# Side-chain choices in a minibinder for a Psychroflexus IPExxxVDY family protein

A protein surface rich in tyrosine poses a mixed chemical problem. Each ring offers a flat, nonpolar face, yet ends in a hydroxyl that needs water or another hydrogen-bond partner. The site considered here, on an IPExxxVDY family protein from Psychroflexus, sets such rings among amides and charges of both signs.

Target sequence: MKKNKLVLEQVVSTDFLLIGINASTEMYQLAYYINKKVNINFKRAERDIDFYYANAIALYQWYEYYSKDLQSKVYFVANKSYSKETNMNSTGNLFAENNKEELKLRYLIPEFKNVDYFIKVEETTLDQINYKSLLFQLNTIKQISTAYQIDIQKLKTPENLIFY

Starting binder, a helical miniprotein of 79 residues: NPPKTIRELPDVILDAINNPREEVEIDAELEEKVEELFDLFEDAIEAGEDSETIAAKLDEAIDELRDKTQEAKERRRRQ

Predicted structure:
Amino acid sequence: MKKNKLVLEQVVSTDFLLIGINASTEMYQLAYYINKKVNINFKRAERDIDFYYANAIALYQWYEYYSKDLQSKVYFVANKSYSKETNMNSTGNLFAENNKEELKLRYLIPEFKNVDYFIKVEETTLDQINYKSLLFQLNTIKQISTAYQIDIQKLKTPENLIFY
Amino acid sequence: NPPKTIRELPDVILDAINNPREEVEIDAELEEKVEELFDLFEDAIEAGEDSETIAAKLDEAIDELRDKTQEAKERRRRQ
């Protein structure tokens, strides 16, 4: 009846294609250029990714699309965001005028600080030809400085790239 | 309804220029108008304008873009 936990847990795949993108254009503008050039129609996710650090919260922008051609979910996510410090320490200075939050640059995937954005293609039937075609198309976008495959075996925190 | 925060305005822009059933090829003139819209938004942010003022400017510019897009669709359909 239930192959139960055994089948599901053993078959759960973490295989995915990860593309790093370097670009200085604002993320919503880059989504427009990607949507125009590539057969993908990214739409902003309803809620940003809330990522909690000890005394801080960072919000990472992300976009999603289900591609019928790739038969998979595709994601476009910011790797960089400024954290908003919690107010627990805002009363430390008696003369402070409502202490301003100190913004700190955070990374969704800290081992890849040089990456501005990721494109993730979920576990798929994606073959090497489709992958290279996607990379080629991305690299033709004027606003993209470079797009390249990231070896997912080098990820230390792959769980940070799980989107619901 | 205007966006509640400046963070929501990029969503409005992208939704306005992306149409899931869009068959119209964006030509150079329409692309230029989109880039002018991007500049309008980023300039207003840099100037420190509040979200309500920015939203009003964007609504006007988005309406103009939609009108131009519709004109282009009608010309192509007639040809």

All structures and effects on binding described here are computed estimates, untested by experiment. Each variant is built from and compared with the current lead, the best design up to that point.

1. I13A with E31M is strongly disfavored by the calculation. In the starting binder, Ile13 on helix 1 rests against target Tyr28, and Glu31 on helix 2 forms a salt bridge with target Lys36. The variant cannot be placed reliably on the target. Alanine offers less nonpolar surface and methionine has no charge, so either substitution could be responsible.

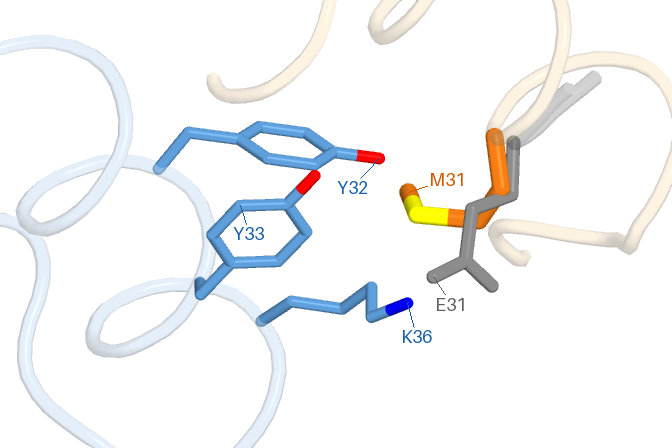
E31M near target Tyr32, Tyr33 and Lys36, with the variant overlaid on the earlier pose (old side chain gray, new one orange, target residues blue). These views use one predicted model apiece and draw its polar contacts as dashes; the discussion ignores those that don't recur across predictions.

2. I26W with E42K comes out far behind in the prediction. The binder's loop residue Ile26 only grazes target Tyr32, while its Glu42, on helix 2, hydrogen-bonds to target Tyr28 close to the negative target Glu26. Lysine might seem a good answer to that neighboring charge, but it cannot accept a hydrogen bond. No dependable bound arrangement emerges, and the bulky tryptophan may also contribute.

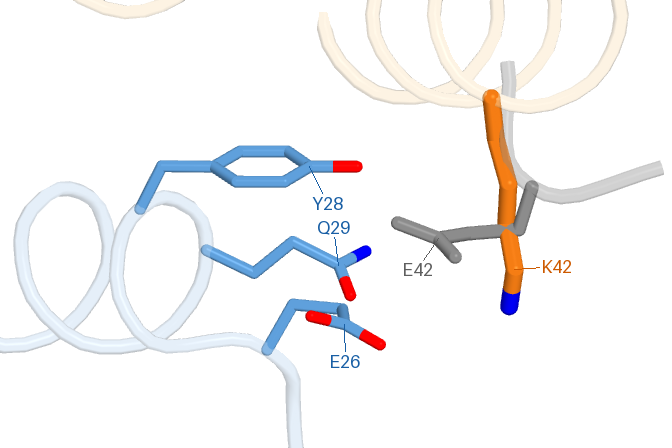
E42K beside target Glu26, Tyr28 and Gln29.

3. R21M leaves predicted affinity about the same. Neither arginine nor methionine at this helix 1 position makes a lasting contact with the target, which fits the indifference to charge. The starting design remains the current lead.

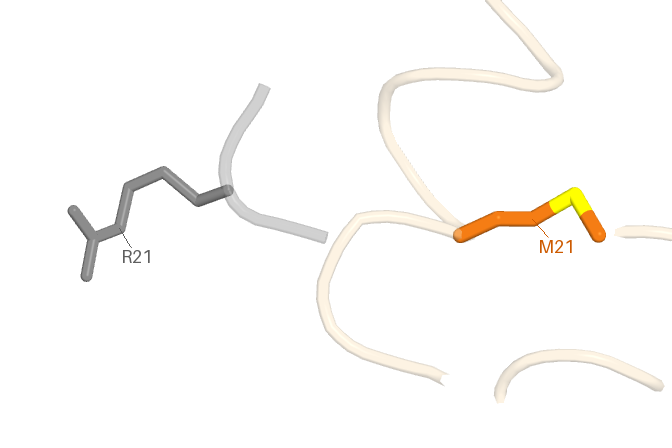
R21M, with the old binder overlaid on the new pose and no target residue near enough to draw.

4. F38H is predicted to diminish binding greatly. Binder Phe38, on helix 2, nestles among target Tyr28, Gln29, Tyr32 and Tyr33, whereas the histidine variant finds no convincing position. A smaller, more polar ring probably covers this aromatic patch poorly and costs more to remove from water.

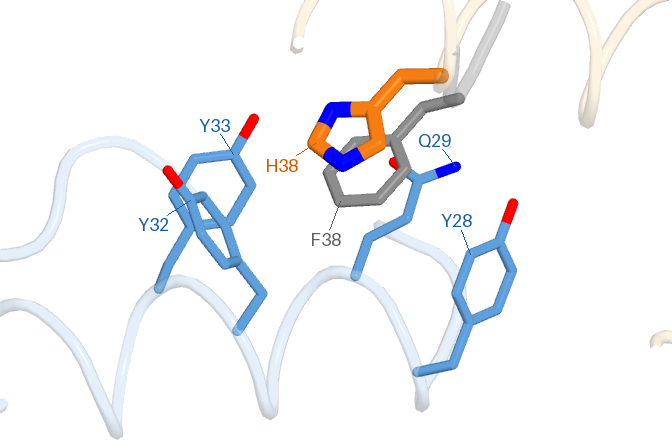
F38H among target Tyr28, Gln29, Tyr32 and Tyr33, with the variant overlaid on the earlier pose.

5. F41H comes out about level in the prediction and is not kept. Binder Phe41, on helix 2, leans on target Tyr28; histidine preserves that contact, adds a hydrogen bond to it and reaches target Glu26. The binder shifts, bringing its Leu9, Pro10 and Ile13 against target Tyr28, Tyr63 and Tyr32, respectively. Meanwhile binder Asp11 loses its packing and salt bridge with target Arg44, and binder Glu42 its hydrogen bond to target Tyr28. Gains and losses appear to cancel.

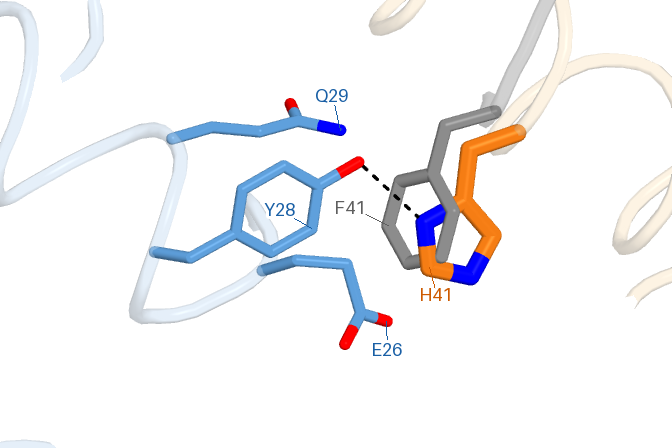
F41H near target Glu26, Tyr28 and Gln29, with the old binder overlaid on the new pose.

6. With I26V and E42Y, predicted affinity is far lower. Valine shortens a binder side chain that only brushes target Tyr32, and tyrosine replaces the carboxylate bonded to target Tyr28 with a large neutral ring. The second seems the more disruptive substitution, but the modeled complex is too uncertain to show what happens.

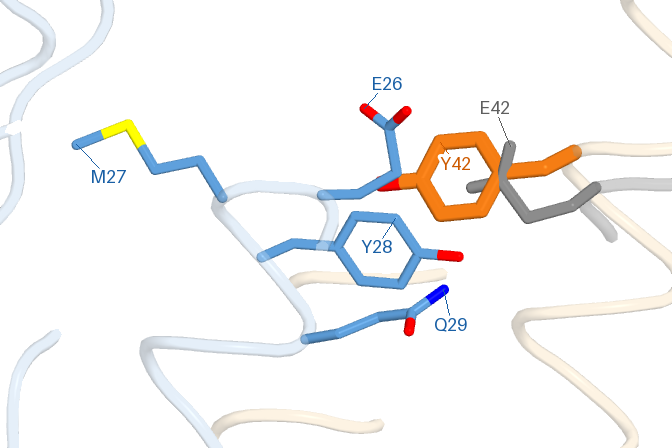
E42Y near target Glu26, Met27, Tyr28 and Gln29, with the variant overlaid on the earlier pose.

7. V34D is heavily disfavored by the calculation. Binder Val34, on helix 2, lies against target Tyr32, and with aspartate no reliable placement is found. Burying a negative charge against a ring is probably costly, and aspartate is also a poor helix former.

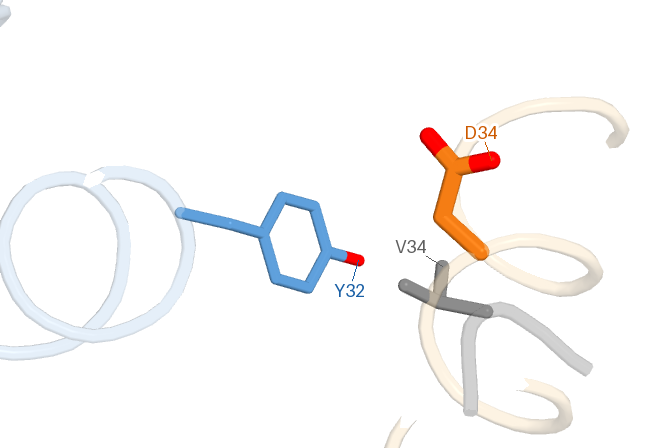
V34D beside target Tyr32.

8. F38K falls far behind in the prediction. The binder gives up the ring that meets target Tyr28, Gln29, Tyr32 and Tyr33, and its position again becomes uncertain. Lysine has a long hydrocarbon stem, but a flexible, charged chain is apparently no substitute for a flat, nonpolar face.

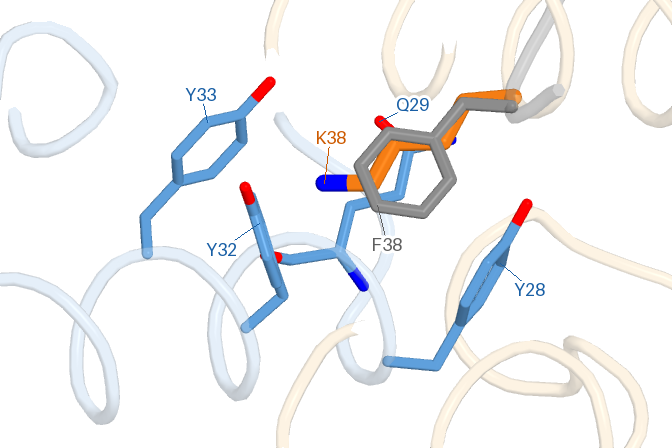
F38K among target Tyr28, Gln29, Tyr32 and Tyr33, with the variant overlaid on the earlier pose.

9. L14V lowers predicted affinity. Binder Leu14, on helix 1, spans target Tyr32 and Tyr63. Valine touches target Tyr28 and Tyr32 instead, as the binder shifts and its Asp11 gains a hydrogen bond to target Tyr63. That bond seems not to make up for leucine's longer reach.

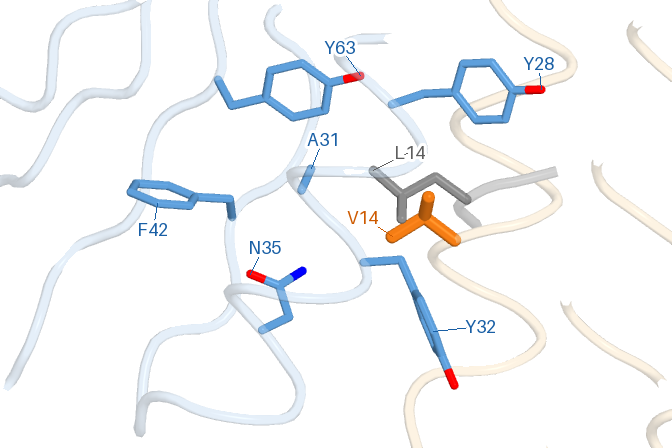
L14V with target Tyr28, Ala31, Tyr32, Asn35, Phe42 and Tyr63.

10. R21M, V34I and I45V together are favored by the calculation, and this variant becomes the current lead. Binder Ile34 meets target Tyr32 as valine did, while binder positions 21 and 45 (the latter on helix 2) have no persistent target contact before or after. Isoleucine's extra carbon may cover the ring better, and R21M alone was neutral, but the gain cannot be assigned to one substitution.

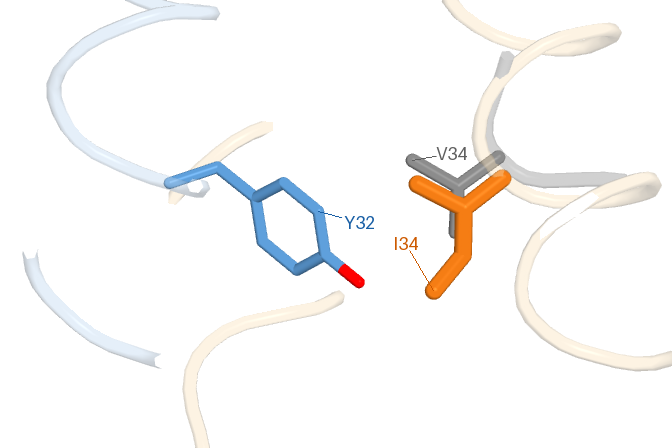
V34I beside target Tyr32.

11. A61G with D67E is predicted to boost binding, and both are carried forward. These positions lie on binder helix 3 and engage the target in neither design. Elsewhere, binder Met21 now settles against target Tyr32. A subtle adjustment of the fold could link these events, though the contacts do not show how.

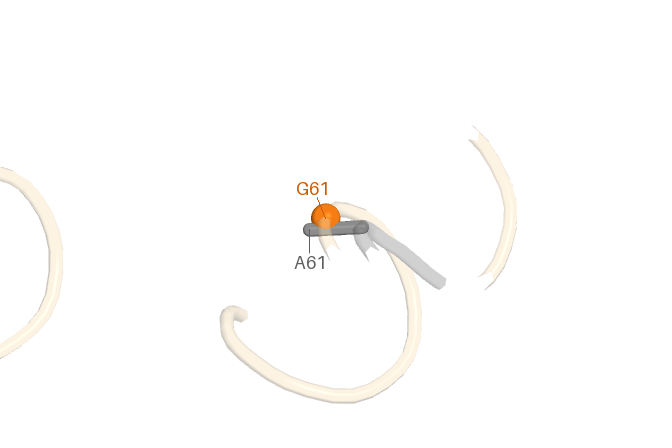
A61G, with no target residue near enough to draw.

12. R66F comes out behind the current lead in the prediction. Neither side chain at this helix 3 position holds a contact with the target, yet binder Met21 loses touch with target Tyr32. The effect is presumably indirect, transmitted through the binder's own structure.

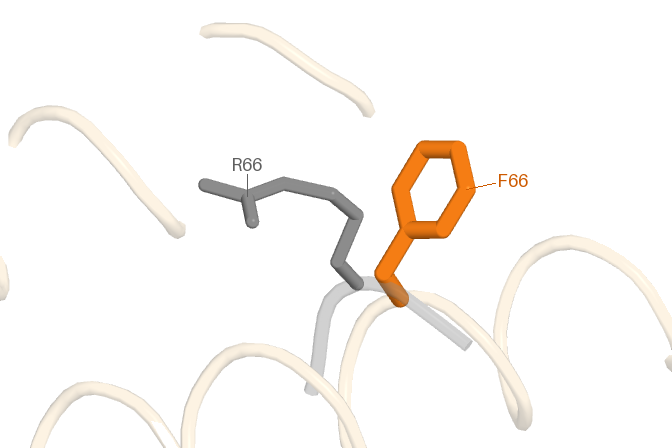
R66F, with no target residue near enough to draw.

13. M21F with E42M gives a much lower predicted affinity. In the current lead, Met21 touches target Tyr32, and Glu42 both rests on and hydrogen-bonds to target Tyr28. The variant yields no trustworthy complex. A rigid ring may not fit where flexible methionine does, and methionine at 42 cannot reproduce glutamate's hydrogen bonding; the two effects are not separated.

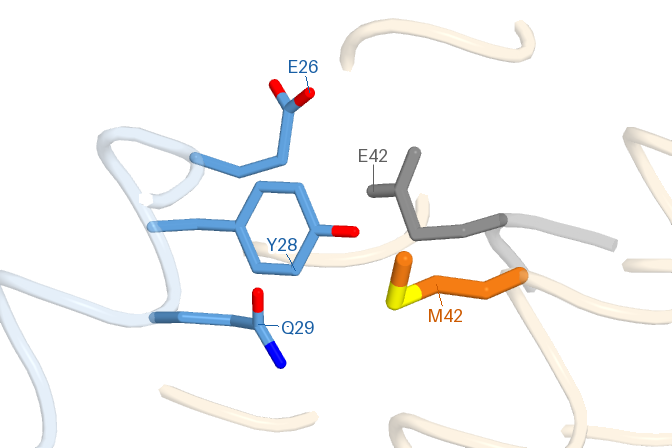
E42M beside target Glu26, Tyr28 and Gln29.

14. P20V comes out ahead in the prediction and joins the current lead. Neither residue makes a stable target contact, so direct interactions do not explain the gain. Proline lacks a backbone amide hydrogen, and replacing it may let this end of helix 1 adopt a more suitable shape.

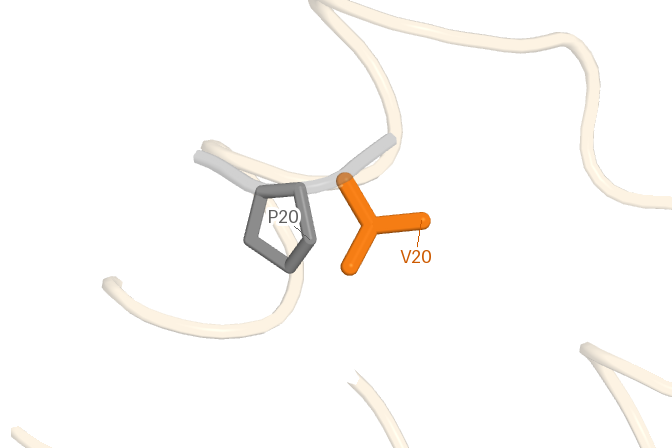
P20V, with no target residue near enough to draw.

15. E22L, E35M and F38L together are strongly disfavored by the calculation. Binder position 22, on helix 1, skims target Asn41 either way. On helix 2, Met35 trades glutamate's hydrogen bond to target Tyr33 for nonpolar contact, and Leu38 keeps target Tyr28 and Gln29 but no longer reaches Tyr32 or Tyr33. Binder Glu31 also loses a hydrogen bond to target Tyr32. Reduced ring coverage and lost hydrogen bonds may both matter.

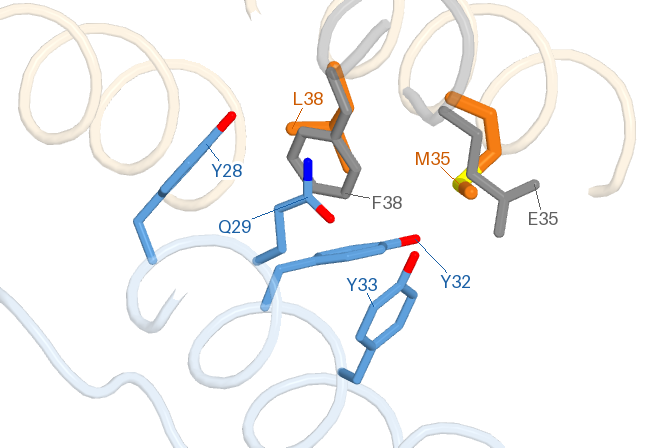
F38L and E35M with target Tyr28, Gln29, Tyr32 and Tyr33.

16. I13Y with L14W is predicted to diminish binding sharply. Binder Tyr13 loses isoleucine's contact with target Tyr28. Binder Trp14 retains leucine's contacts in the current lead, target Ala31, Tyr32 and Tyr63, and adds Tyr28 and Arg44. The binder moves, so that its Glu22 forms a salt bridge with target Lys43 and its Glu42 a hydrogen bond with target Gln29. However, its Asp11 no longer lies against target Arg44, and its Asn18 loses hydrogen bonds to target Asn35 and Asn41. The larger rings probably push helix 1 out of its preferred seat.

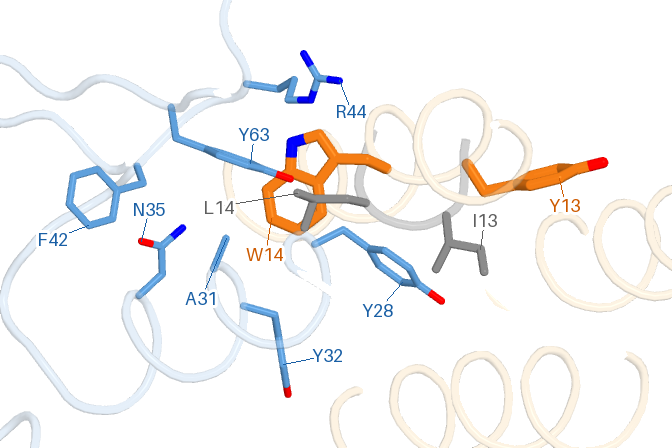
L14W and I13Y with target Tyr28, Ala31, Tyr32, Asn35, Phe42, Arg44 and Tyr63, the old binder overlaid on the new pose.

17. For N18D with E42L, predicted affinity is far lower. Binder Asn18, on helix 1, hydrogen-bonds to target Asn35, Asn41 and the backbone of Phe42. Aspartate exchanges this network for a salt bridge with target Lys43, plausibly because it lacks the amide's ability to donate hydrogen bonds. Binder Leu42 removes the like-charge pairing with target Glu26 but also loses hold of target Tyr28. Either substitution could account for the drop.

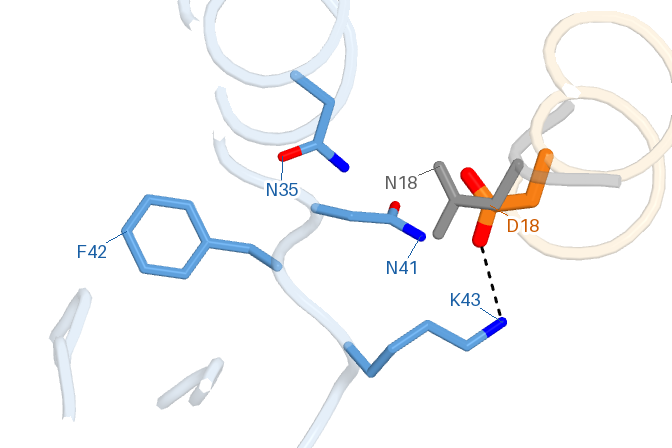
N18D with target Asn35, Asn41, Phe42 and Lys43.

18. F38Y comes out far behind in the prediction. The new ring still meets target Tyr28, Gln29 and Tyr32, but not Tyr33. Binder Glu35 gains a hydrogen bond to target Gln29, while binder Asn18 loses one to target Asn41, and binder Ile13 and Met21 part from target Tyr28 and Tyr32, respectively. The patch seems to have little tolerance for an added hydroxyl, in keeping with the results for histidine and lysine.

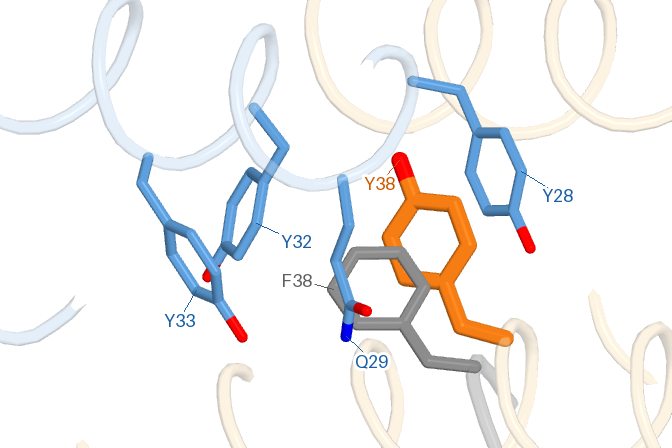
F38Y among target Tyr28, Gln29, Tyr32 and Tyr33.

The best design overall is variant 14, which carries P20V, R21M, V34I, I45V, A61G and D67E. Its predicted affinity is far higher than that of the starting binder, and its interface is modeled with confidence.

Final sequence: NPPKTIRELPDVILDAINNVMEEVEIDAELEEKIEELFDLFEDAVEAGEDSETIAAKLDEGIDELREKTQEAKERRRRQ

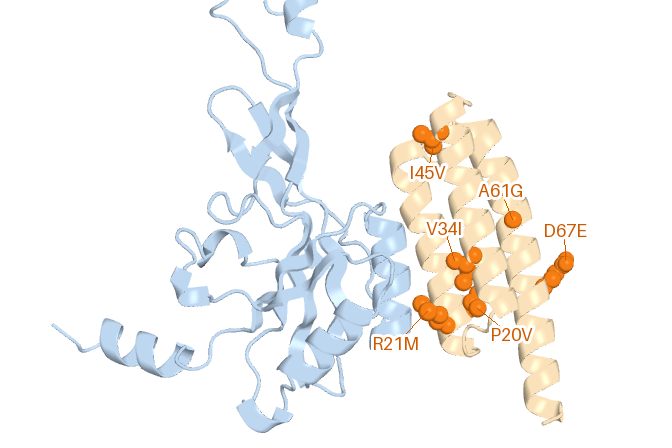
The whole final complex, with the target pale blue, the binder pale orange and side chains that differ from the start as orange spheres.

Against this target, the predictions favor closely fitted nonpolar side chains over Tyr28 and Tyr32. On the binder, position 38 does best as phenylalanine, well ahead of histidine, lysine or tyrosine. Position 14 prefers leucine to valine, and position 34 suits a branched hydrophobic residue, isoleucine or valine. Binder Pro10, Ile13, Ile17, Met21 and Phe41 complete the cover, with histidine tolerated at 41.

Around that center, the favored design supplies matched polar partners. Its Asn18 amide bonds to target Asn35, Asn41 and the Phe42 backbone, and its Glu31, Glu35 and Glu42 bond to target Tyr32, Tyr33 and Tyr28, respectively. Salt bridges join binder Arg7, Asp11 and Glu31 to target Asp48, Arg44 and Lys36, in that order. Binder Glu42 looks worth keeping despite the nearby target Glu26, since every variant replacing it is strongly disfavored, although each also carries a second substitution.

The predictions argue against charge or added polarity at binder positions 34 and 38, against large rings at 13 and 14 together, and against combinations that give up these hydrogen bonds. They also favor some substitutions outside the contact surface, such as valine for proline at 20, which probably act through the shape of the binder itself.